The target is alpha-tocopherol transfer protein isoform X1 from bees (Anthophila), possibly just one domain of it: MEQEGRQDADRVADSRWKTDAPCLKMGNFVLKMDFDEGDEYFREKARDELRETPEIVEQSLNDFRTMVKAESNLVVPDDDEFYKKFLRPCKWYPKSSFELMKRFYKFKLNNPRYSRDLLPSNEQKVLCSDIAIPLPDRTADGCKMILINAGKQWNPKLITSDEILRTTMLLIEIAINEPKTQICGIHTIINMAGFSLSHVTHITPSFAAAMTEWIQRCLPCRIKGIHIVNQPFIFKMVYAIFKPFLLEKTRKRLHFHGTDREALISFLGVKNLPIEFGGELEMPNEPIGRNIYEYVRNKFEKKFEETNKFGYIVNEK

The starting design is a 65-residue minibinder: MKTVEELFDDLYALIERLSGDVKRRFMGLYFNLKRNYKVPGIFTEEEARELIQMMMDEVEKELAK

Predicted structure:
């Protein structure tokens, strides 16, 4: 039983991300990784919602590690901080967490259109088009927010729905390295302003099946809400494509707000929600997507080169 | 004036005039809409008529290119 403790170099996935390297600052729009475990609010939330006590943490890490070491052909770091990414979204139940880890890596193995060469440098088109925007800071209750502009900013002749999903996966894989995000979760805002019938023709049942499988079964993340805003009438055609794949749990977290800003605010608060959605965040008058792309590439390219090696031992399909 | 079924026939005929990838995408959407119209509770008759007309308008824009 040689459980190696956390290695200084691989713990650095946590600590080297805390370098003095600059944040991205565009006025009040500030992107910065936060590896702080948080104050008493976050500790109480982890305890009350996730069963996270010192005793459960120790026992669950031991049980989880044993399962990982017994799984044939699965290569992942022997690292407690890495394991926590899977344990927290499953409330520290080690069997469920291990099944989630297997589904996460099997999804990557079975879906090379999403997993092959998933690097910041390969996601320039989507990021630079202002389609996928990680929002700064958190909701008042600690959740990360990601904005997907799936209408006006999305030109389906240039960018496929699969490419948008790839970039979203990349952004979420970055976010789940933050302890506060592991504890509290993520909200996604899907802005459909300018969404048209030509967009609908580019959304297939195959895409809907893959996206719903990923979100519902494979993603090691607490998805607290999916918020559809500004949706036009034709959105009913999109929902009809997705509906056969949606589980009841997912349907309960999917909210269609239209232009009802009060409903959206009741979930997300105002502080870090953009003004256009009824919040107080002034979006910068700069090339947001280009600046985010440069930031994400500079900070995370090498990390993804490393983490892309994890998973089941089949490097080509 | 026309039935929903007649409108679906008109839409199909219009899509047939397209070619290539554009035709394939509209045909996929056509069959999806037609199938869901037959499922109770997905679309009202009025909603289906509106969606079919929107599709016909968009196909005509493609044909004009």
């Amino acid at each position: 039983m040689e459980q190696e403790g956390r290695q200084d170099a691989d713990r650095v996935a946590d600590s080297r991300w805390k370098t003095d390297a600059p944040c991205l600052k565009m006025g009040n729009f500030v992107l910065k990784m936060d590896f702080d475990e948080g104050d008493e609010y976050f500790r109480e939330k982890a305890r009350d919602e996730l069963r996270e006590t010192p005793e459960i943490v120790e026992q669950s890490l031991n049980d989880f590690r044993t399962m990982v070491k017994a799984e044939s052909n699965l290569v992942v770091p022997d690292d407690d901080e890495f394991y926590k990414k899977f344990l927290r979204p499953c409330k520290w139940y080690p069997k469920s967490s291990f099944e989630l880890m297997k589904r996460f890596y099997k999804f990557k193995l079975n879906n090379p259109r999403y997993s092959r060469d998933l690097l910041p440098s390969n996601e320039q088109k989507v990021l630079c088009s202002d389609i996928a925007i990680p929002l700064p800071d958190r909701t008042a209750d600690g959740c990360k927010m990601i904005l997907i502009n799936a209408g006006k900013q999305w030109n389906p002749k240039l960018i496929t729905s699969d490419e948008i999903l790839r970039t979203t996966m990349l952004l979420i894989e970055i976010a789940i390295n933050e302890p506060k995000t592991q504890i509290c979760g993520i909200h996604t805002i899907i802005n459909m302003a300018g969404f048209s019938l030509s967009h609908v023709t580019h959304i297939t049942p195959s895409f809907a099946a893959a996206m719903t499988e990923w979100i519902q079964r494979c993603l090691p993340c607490r998805i607290k809400g999916i918020h559809i805003v500004n949706q036009p009438f034709i959105f009913k055609m999109v929902y009809a494509i997705f509906k056969p794949f949606l589980l009841e749990k997912t349907r309960k977290r999917l909210h269609f707000h239209g232009t009802d800003r009060e409903a959206l605010i009741s979930f997300l608060g105002v502080k870090n929600l953009p003004i256009e959605f009824g919040g107080e965040l002034e979006m910068p008058n700069e090339p947001i997507g280009r600046n985010i792309y440069e930031y994400v590439r500079n900070k995370f390219e090498k990390k993804f080169e490393e983490t892309n090696k994890f998973g089941y031992i089949v490097n080509e399909k | 004036m026309k039935t929903v079924e007649e409108l679906f026939d008109d839409l199909y005929a219009l899509i047939e005039r397209l070619s290539g990838d554009v035709k394939r995408r509209f045909m996929g959407l056509y069959f999806n809409l037609k199938r869901n119209y037959k499922v109770p509770g997905i679309f009202t008759e009025e909603e289906a008529r509106e969606l079919i007309q929107m599709m016909m308008d968009e196909v005509e824009k493609e044909l004009a290119k």

The site is largely helical. One stretch of the target presents Leu197, Val200, Thr201 and His202, and another offers the hydrophobic Phe233, Ile234, Met237 and Ala240 alongside Lys236 and Lys243. The binder meets them with its second and third helices and the connecting loop. All structures here are modelled, and computation rather than experiment decides whether a mutation helps, harms or preserves binding. Each round mutates the baseline, the best design so far.

In round 1, the Glu47→Lys form is predicted to perform far worse against the target than the baseline. Glu47, on the binder's third helix, lies against the target's Phe233 and forms a salt bridge with Lys236. With lysine there, no reliable binding pose emerges, plausibly because an attraction has become a repulsion between positive charges.

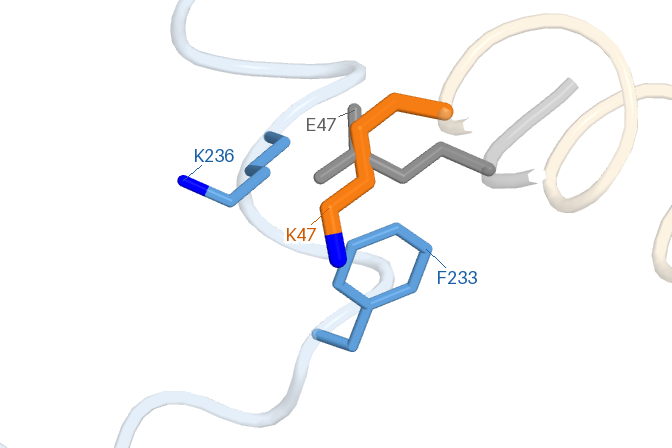
Glu47→Lys near the target's Phe233 and Lys236, with the old side chain in gray, the new one in orange and target residues in blue. Throughout, dashed lines are the polar contacts of just the one model drawn; the text counts only contacts that most of the models share.

Round 2 tries Arg25→Glu, which is predicted to bind far worse than the baseline. From the second helix, Arg25 rests against and hydrogen-bonds to the target's Thr201 and His202. Glutamate, shorter and unable to donate such bonds, only grazes Thr201. The binder's loop gains contacts with Ala240 and Lys243, but its Phe26 and Leu33 lose theirs, suggesting that the whole binder shifts.

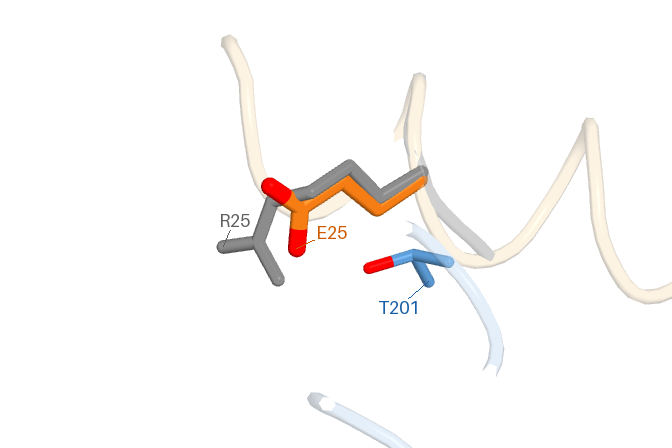
Arg25→Glu beside the target's Thr201, with the old binder laid onto the new pose.

The computed affinity conferred by Phe26→His + Met55→Ile in round 3 trails that of the baseline. Phe26, on the second helix, touches the target's Thr201, whereas histidine finds no lasting partner. On the third helix, Met55 spans Leu197 and Met237, but the shorter, branched isoleucine reaches only Leu197. Although the binder's Phe43 picks up Met237, either loss could explain the decline.

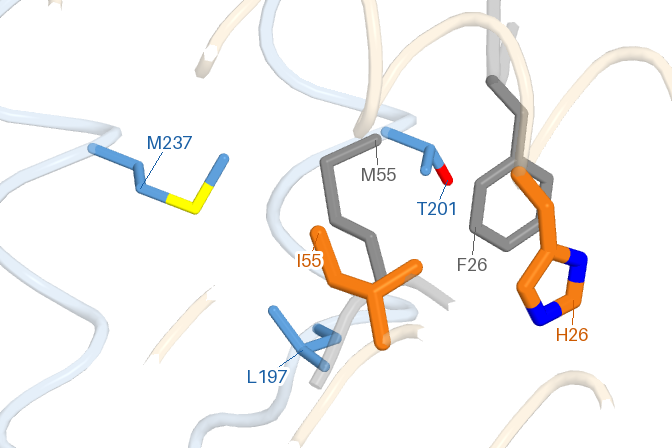
Phe26→His + Met55→Ile with the target's Leu197, Thr201 and Met237.

Following Glu47→Asp + Glu50→Tyr in round 4, the target is expected to be bound far more weakly than by the baseline. Aspartate keeps the Lys236 salt bridge, and both new third-helix residues still touch the target's Phe233. The only contact lost is between the binder's Met54 and Phe233, which hardly explains so large a drop.

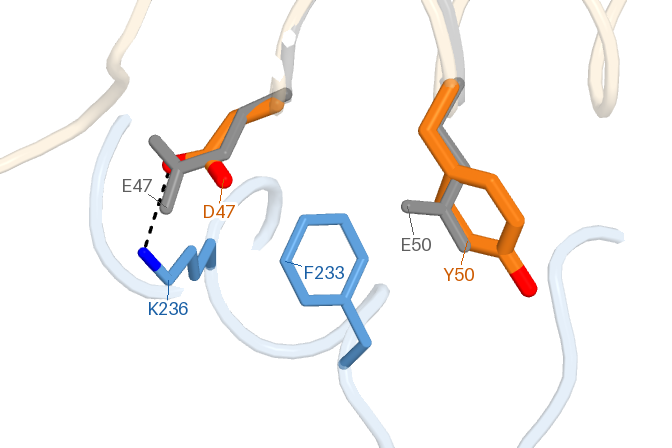
Glu47→Asp + Glu50→Tyr with the target's Phe233 and Lys236.

Think of round 5, Ile42→Leu + Lys65→Leu, as roughly neutral for predicted binding. In the binder's loop, Ile42 only brushes the target's Lys236, Ala240 and Lys243, while leucine settles against Tyr239 and Ala240. Replacing the terminal Lys65 removes a like charge near the target's Lys157. Both changes look helpful, yet together they bring no clear gain, and neither is kept.

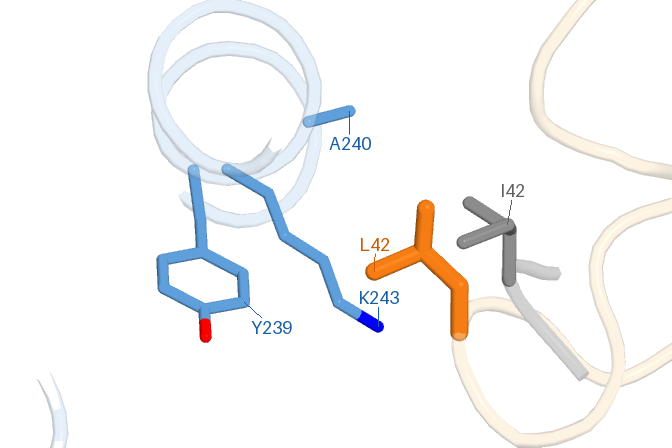
Ile42→Leu with the target's Tyr239, Ala240 and Lys243.

With Glu47→Phe + Glu50→Leu in round 6, predicted binding goes down sharply. Both glutamates border the target's Phe233, so hydrophobic replacements might seem suitable, but the variant has no dependable pose. Losing the salt bridge to Lys236 is a likely contributor, though the pair cannot be separated.

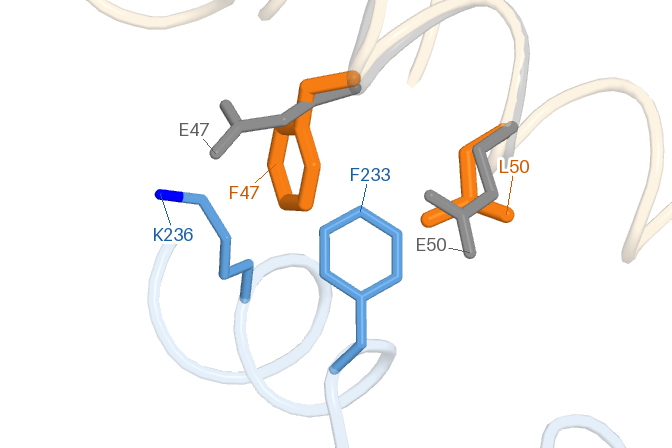
Glu47→Phe + Glu50→Leu near the target's Phe233 and Lys236, with the variant laid onto the earlier design's pose.

In round 7, the Arg25→Pro form performs far worse than the baseline in the prediction. No convincing complex is found. Proline cannot supply arginine's hydrogen bonds to the target's Thr201 and His202, and, lacking a backbone amide hydrogen, it may also distort the second helix.

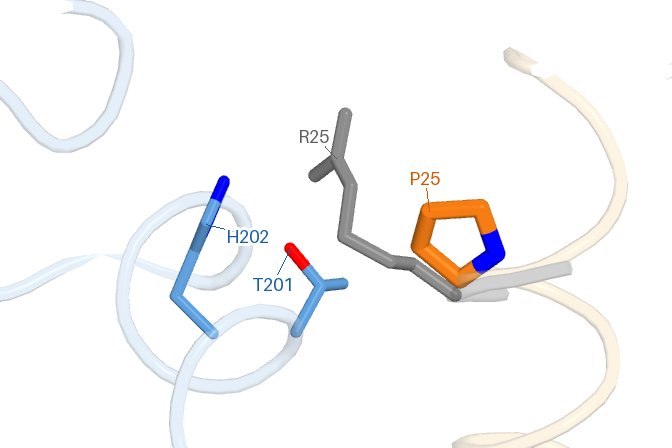
Arg25→Pro near the target's Thr201 and His202.

Round 8 brings Ile42→Asn, which is modelled to bind better than the baseline. Where isoleucine only skims the surface, asparagine hydrogen-bonds to the target's Lys243. Its amide oxygen is a natural acceptor for lysine, so this loop position seems to profit more from a polar match than from the extra packing that leucine offered. Asn42 joins the baseline.

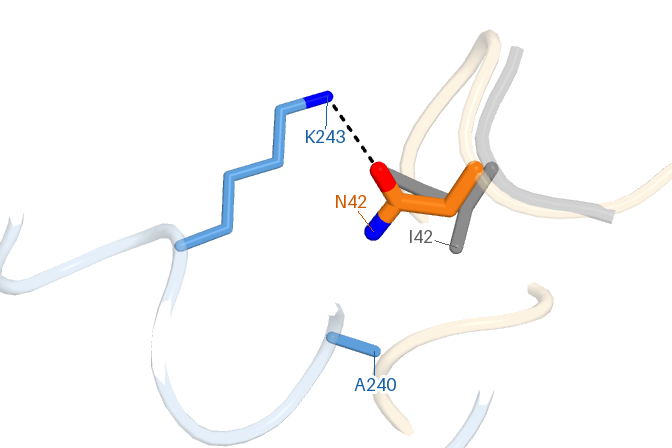
Ile42→Asn with the target's Ala240 and Lys243.

The predicted affinity conferred by Gly28→Arg + Glu50→Arg in round 9 exceeds that of the baseline. Gly28, on the second helix, has no side chain to offer. Arginine reaches across to hydrogen-bond with the backbone of the target's Thr201 and lie against Thr204, and it also favors a helix more than glycine does. Arg50 simply preserves the Phe233 contact. The new contacts point toward Arg28, but neither mutation is tested alone, and both are carried forward.

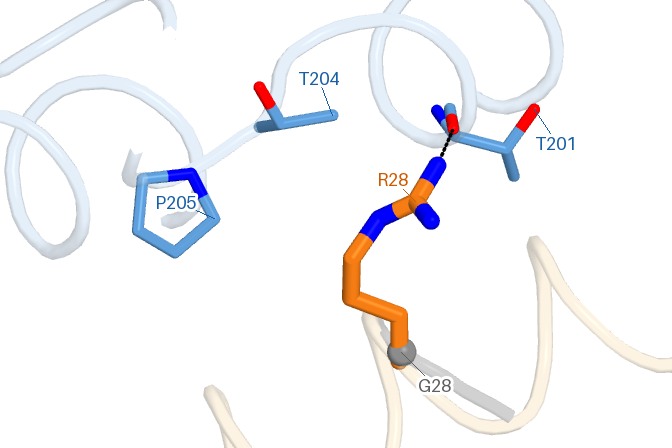
Gly28→Arg with the target's Thr201, Thr204 and Pro205.

Following Phe26→Trp + Asn36→Ser in round 10, the target is expected to be bound better than by the baseline. Tryptophan's larger ring keeps the contact with the target's Thr201 and extends to Leu197. Farther along the second helix, serine loosens the contact that Asn36 makes with Ala240. Added hydrophobic coverage is a plausible reason for the gain, though the credit belongs to the pair. Both enter the baseline.

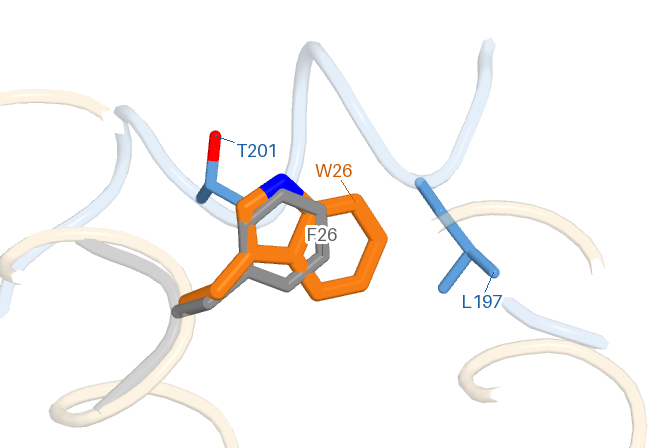
Phe26→Trp with the target's Leu197 and Thr201.

Think of round 11, Leu29→Arg, as a major downgrade to predicted binding. Leu29 projects from the second helix against the target's Val200 and Met237, and with arginine the binder no longer docks reliably. Burying a charge among these nonpolar side chains is probably costly.

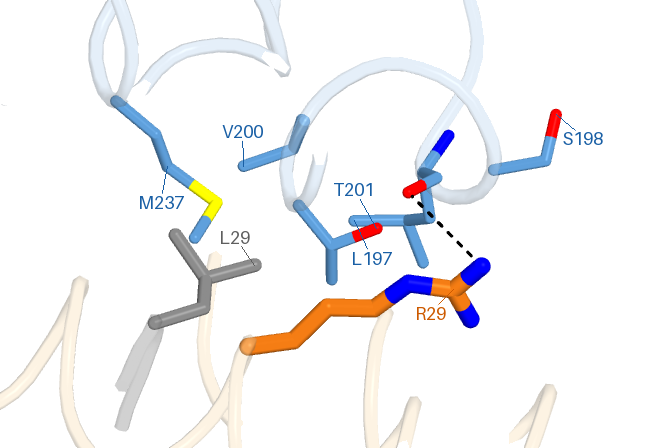
Leu29→Arg near the target's Leu197, Ser198, Val200, Thr201 and Met237.

With Arg25→Ser + Glu58→Leu in round 12, computed binding falls steeply. The pose becomes uncertain, so it is unclear whether leucine keeps the third-helix contact that Glu58 makes with the target's Leu197. Serine is probably too short to bridge Thr201 and His202, consistent with the earlier replacements of Arg25, although Leu58 may share the blame.

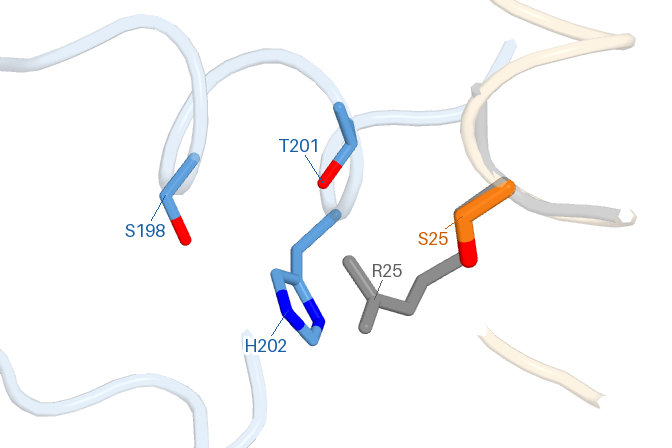
Arg25→Ser near the target's Ser198, Thr201 and His202, with the variant laid onto the earlier design's pose.

In round 13, the Arg25→Asn + Leu29→Trp form is predicted to perform far worse than the baseline. Tryptophan hydrogen-bonds to the target's backbone at Val200 and Ile203 and spreads as far as Val238 and Ile241. However, Asn25 merely rests against Thr201, without arginine's hydrogen bonds, and the binder's Asn42 loses its bond to Lys243. The extra contacts apparently cannot offset these losses, and the bulky ring may itself displace the binder.

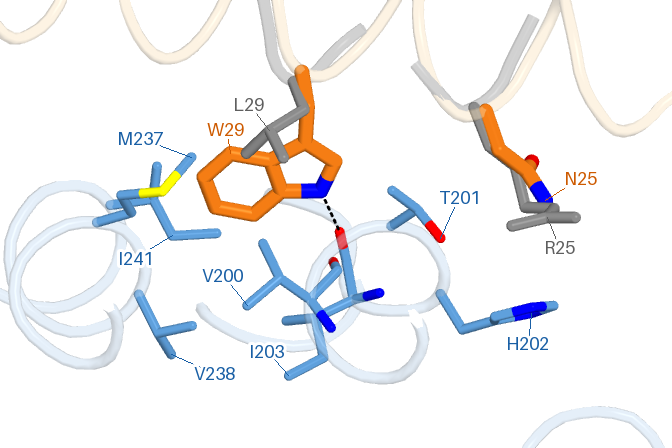
Arg25→Asn + Leu29→Trp with the target's Val200, Thr201, His202, Ile203, Met237, Val238 and Ile241.

Round 14 tests Arg50→Tyr + Met55→Phe, which is expected to bind far worse than the baseline. Arg50 lies against the target's Phe233, and the flexible Met55 fits against Leu197 and Met237. Rigid rings at these positions may crowd the interface, but without a trustworthy pose that remains a guess.

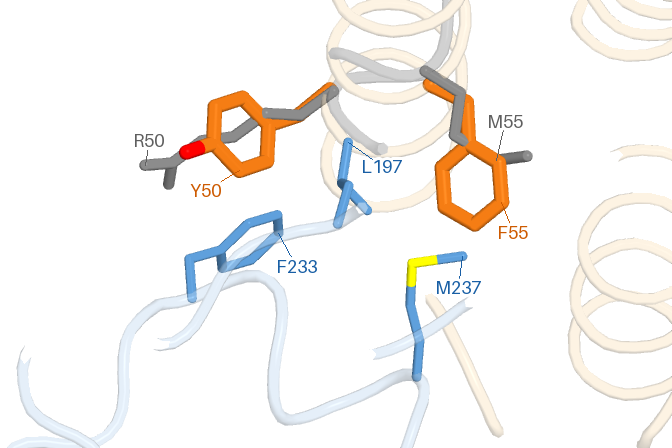
Arg50→Tyr + Met55→Phe near the target's Leu197, Phe233 and Met237, with the variant laid onto the earlier design's pose.

The modelled affinity conferred by Ser36→Ala + Phe43→Met in round 15 falls far short of the baseline's. Alanine, like serine, scarcely meets the target's Ala240. The visible change is in the binder's loop, where Phe43 covers Lys236 and Ala240 but methionine only glances off Lys236. The broad aromatic face is probably what is missed, though the mutations are not separated.

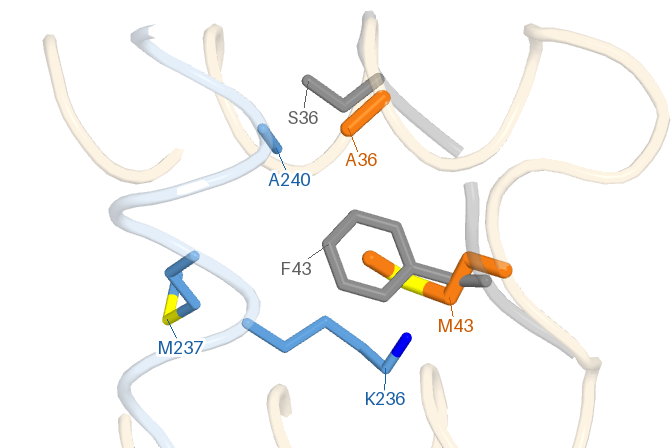
Ser36→Ala + Phe43→Met with the target's Lys236, Met237 and Ala240.

Following Trp26→Ile + Arg50→Tyr in round 16, the target is predicted to be bound less well than by the baseline. The smaller isoleucine gives up the target's Leu197 and hardly reaches Thr201. Tyrosine stays against Phe233, but the binder's Met54 loses that contact, as in round 4, hinting that Tyr50 competes with its neighbor. Either mutation could be responsible.

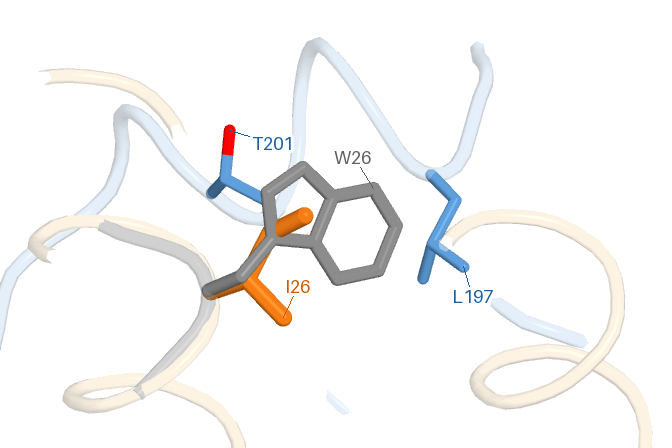
Trp26→Ile with the target's Leu197 and Thr201.

The best design is therefore the one from round 10, carrying Phe26→Trp + Gly28→Arg + Asn36→Ser + Ile42→Asn + Glu50→Arg. It has a confidently modelled interface and is predicted to bind far better than the starting design.

Its sequence is: MKTVEELFDDLYALIERLSGDVKRRWMRLYFNLKRSYKVPGNFTEEEARRLIQMMMDEVEKELAK

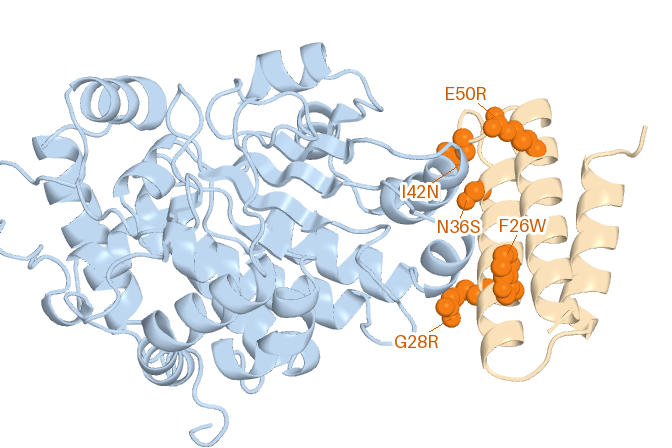
The whole final complex, with the target in pale blue, the binder in pale orange and the side chains that differ from the start as orange spheres.

For this target, the predictions favor a hydrophobic center surrounded by well-matched polar contacts. The binder's Leu29, Leu33, Leu51, Met54 and Met55 together cover the target's Leu197, Val200, Phe233, Ile234 and Met237, although Leu33, Leu51 and Met54 were never varied. Large aromatic side chains suit the flanks, with Trp26 against Leu197 and Thr201, and Phe43 against Lys236 and Ala240.

Among the polar positions, the predictions favor Arg25 for hydrogen bonds to the target's Thr201 and His202, Glu47 for a salt bridge to Lys236, and Asn42 as an acceptor for Lys243. Arg28, which reaches the backbone of Thr201, is favored in combination with Arg50. They argue against replacing Arg25 or putting a positive charge at binder position 29 or 47. On the weaker evidence of paired mutations, they also discourage smaller side chains at 26 or 43, isoleucine or phenylalanine at 55, and tyrosine at 50.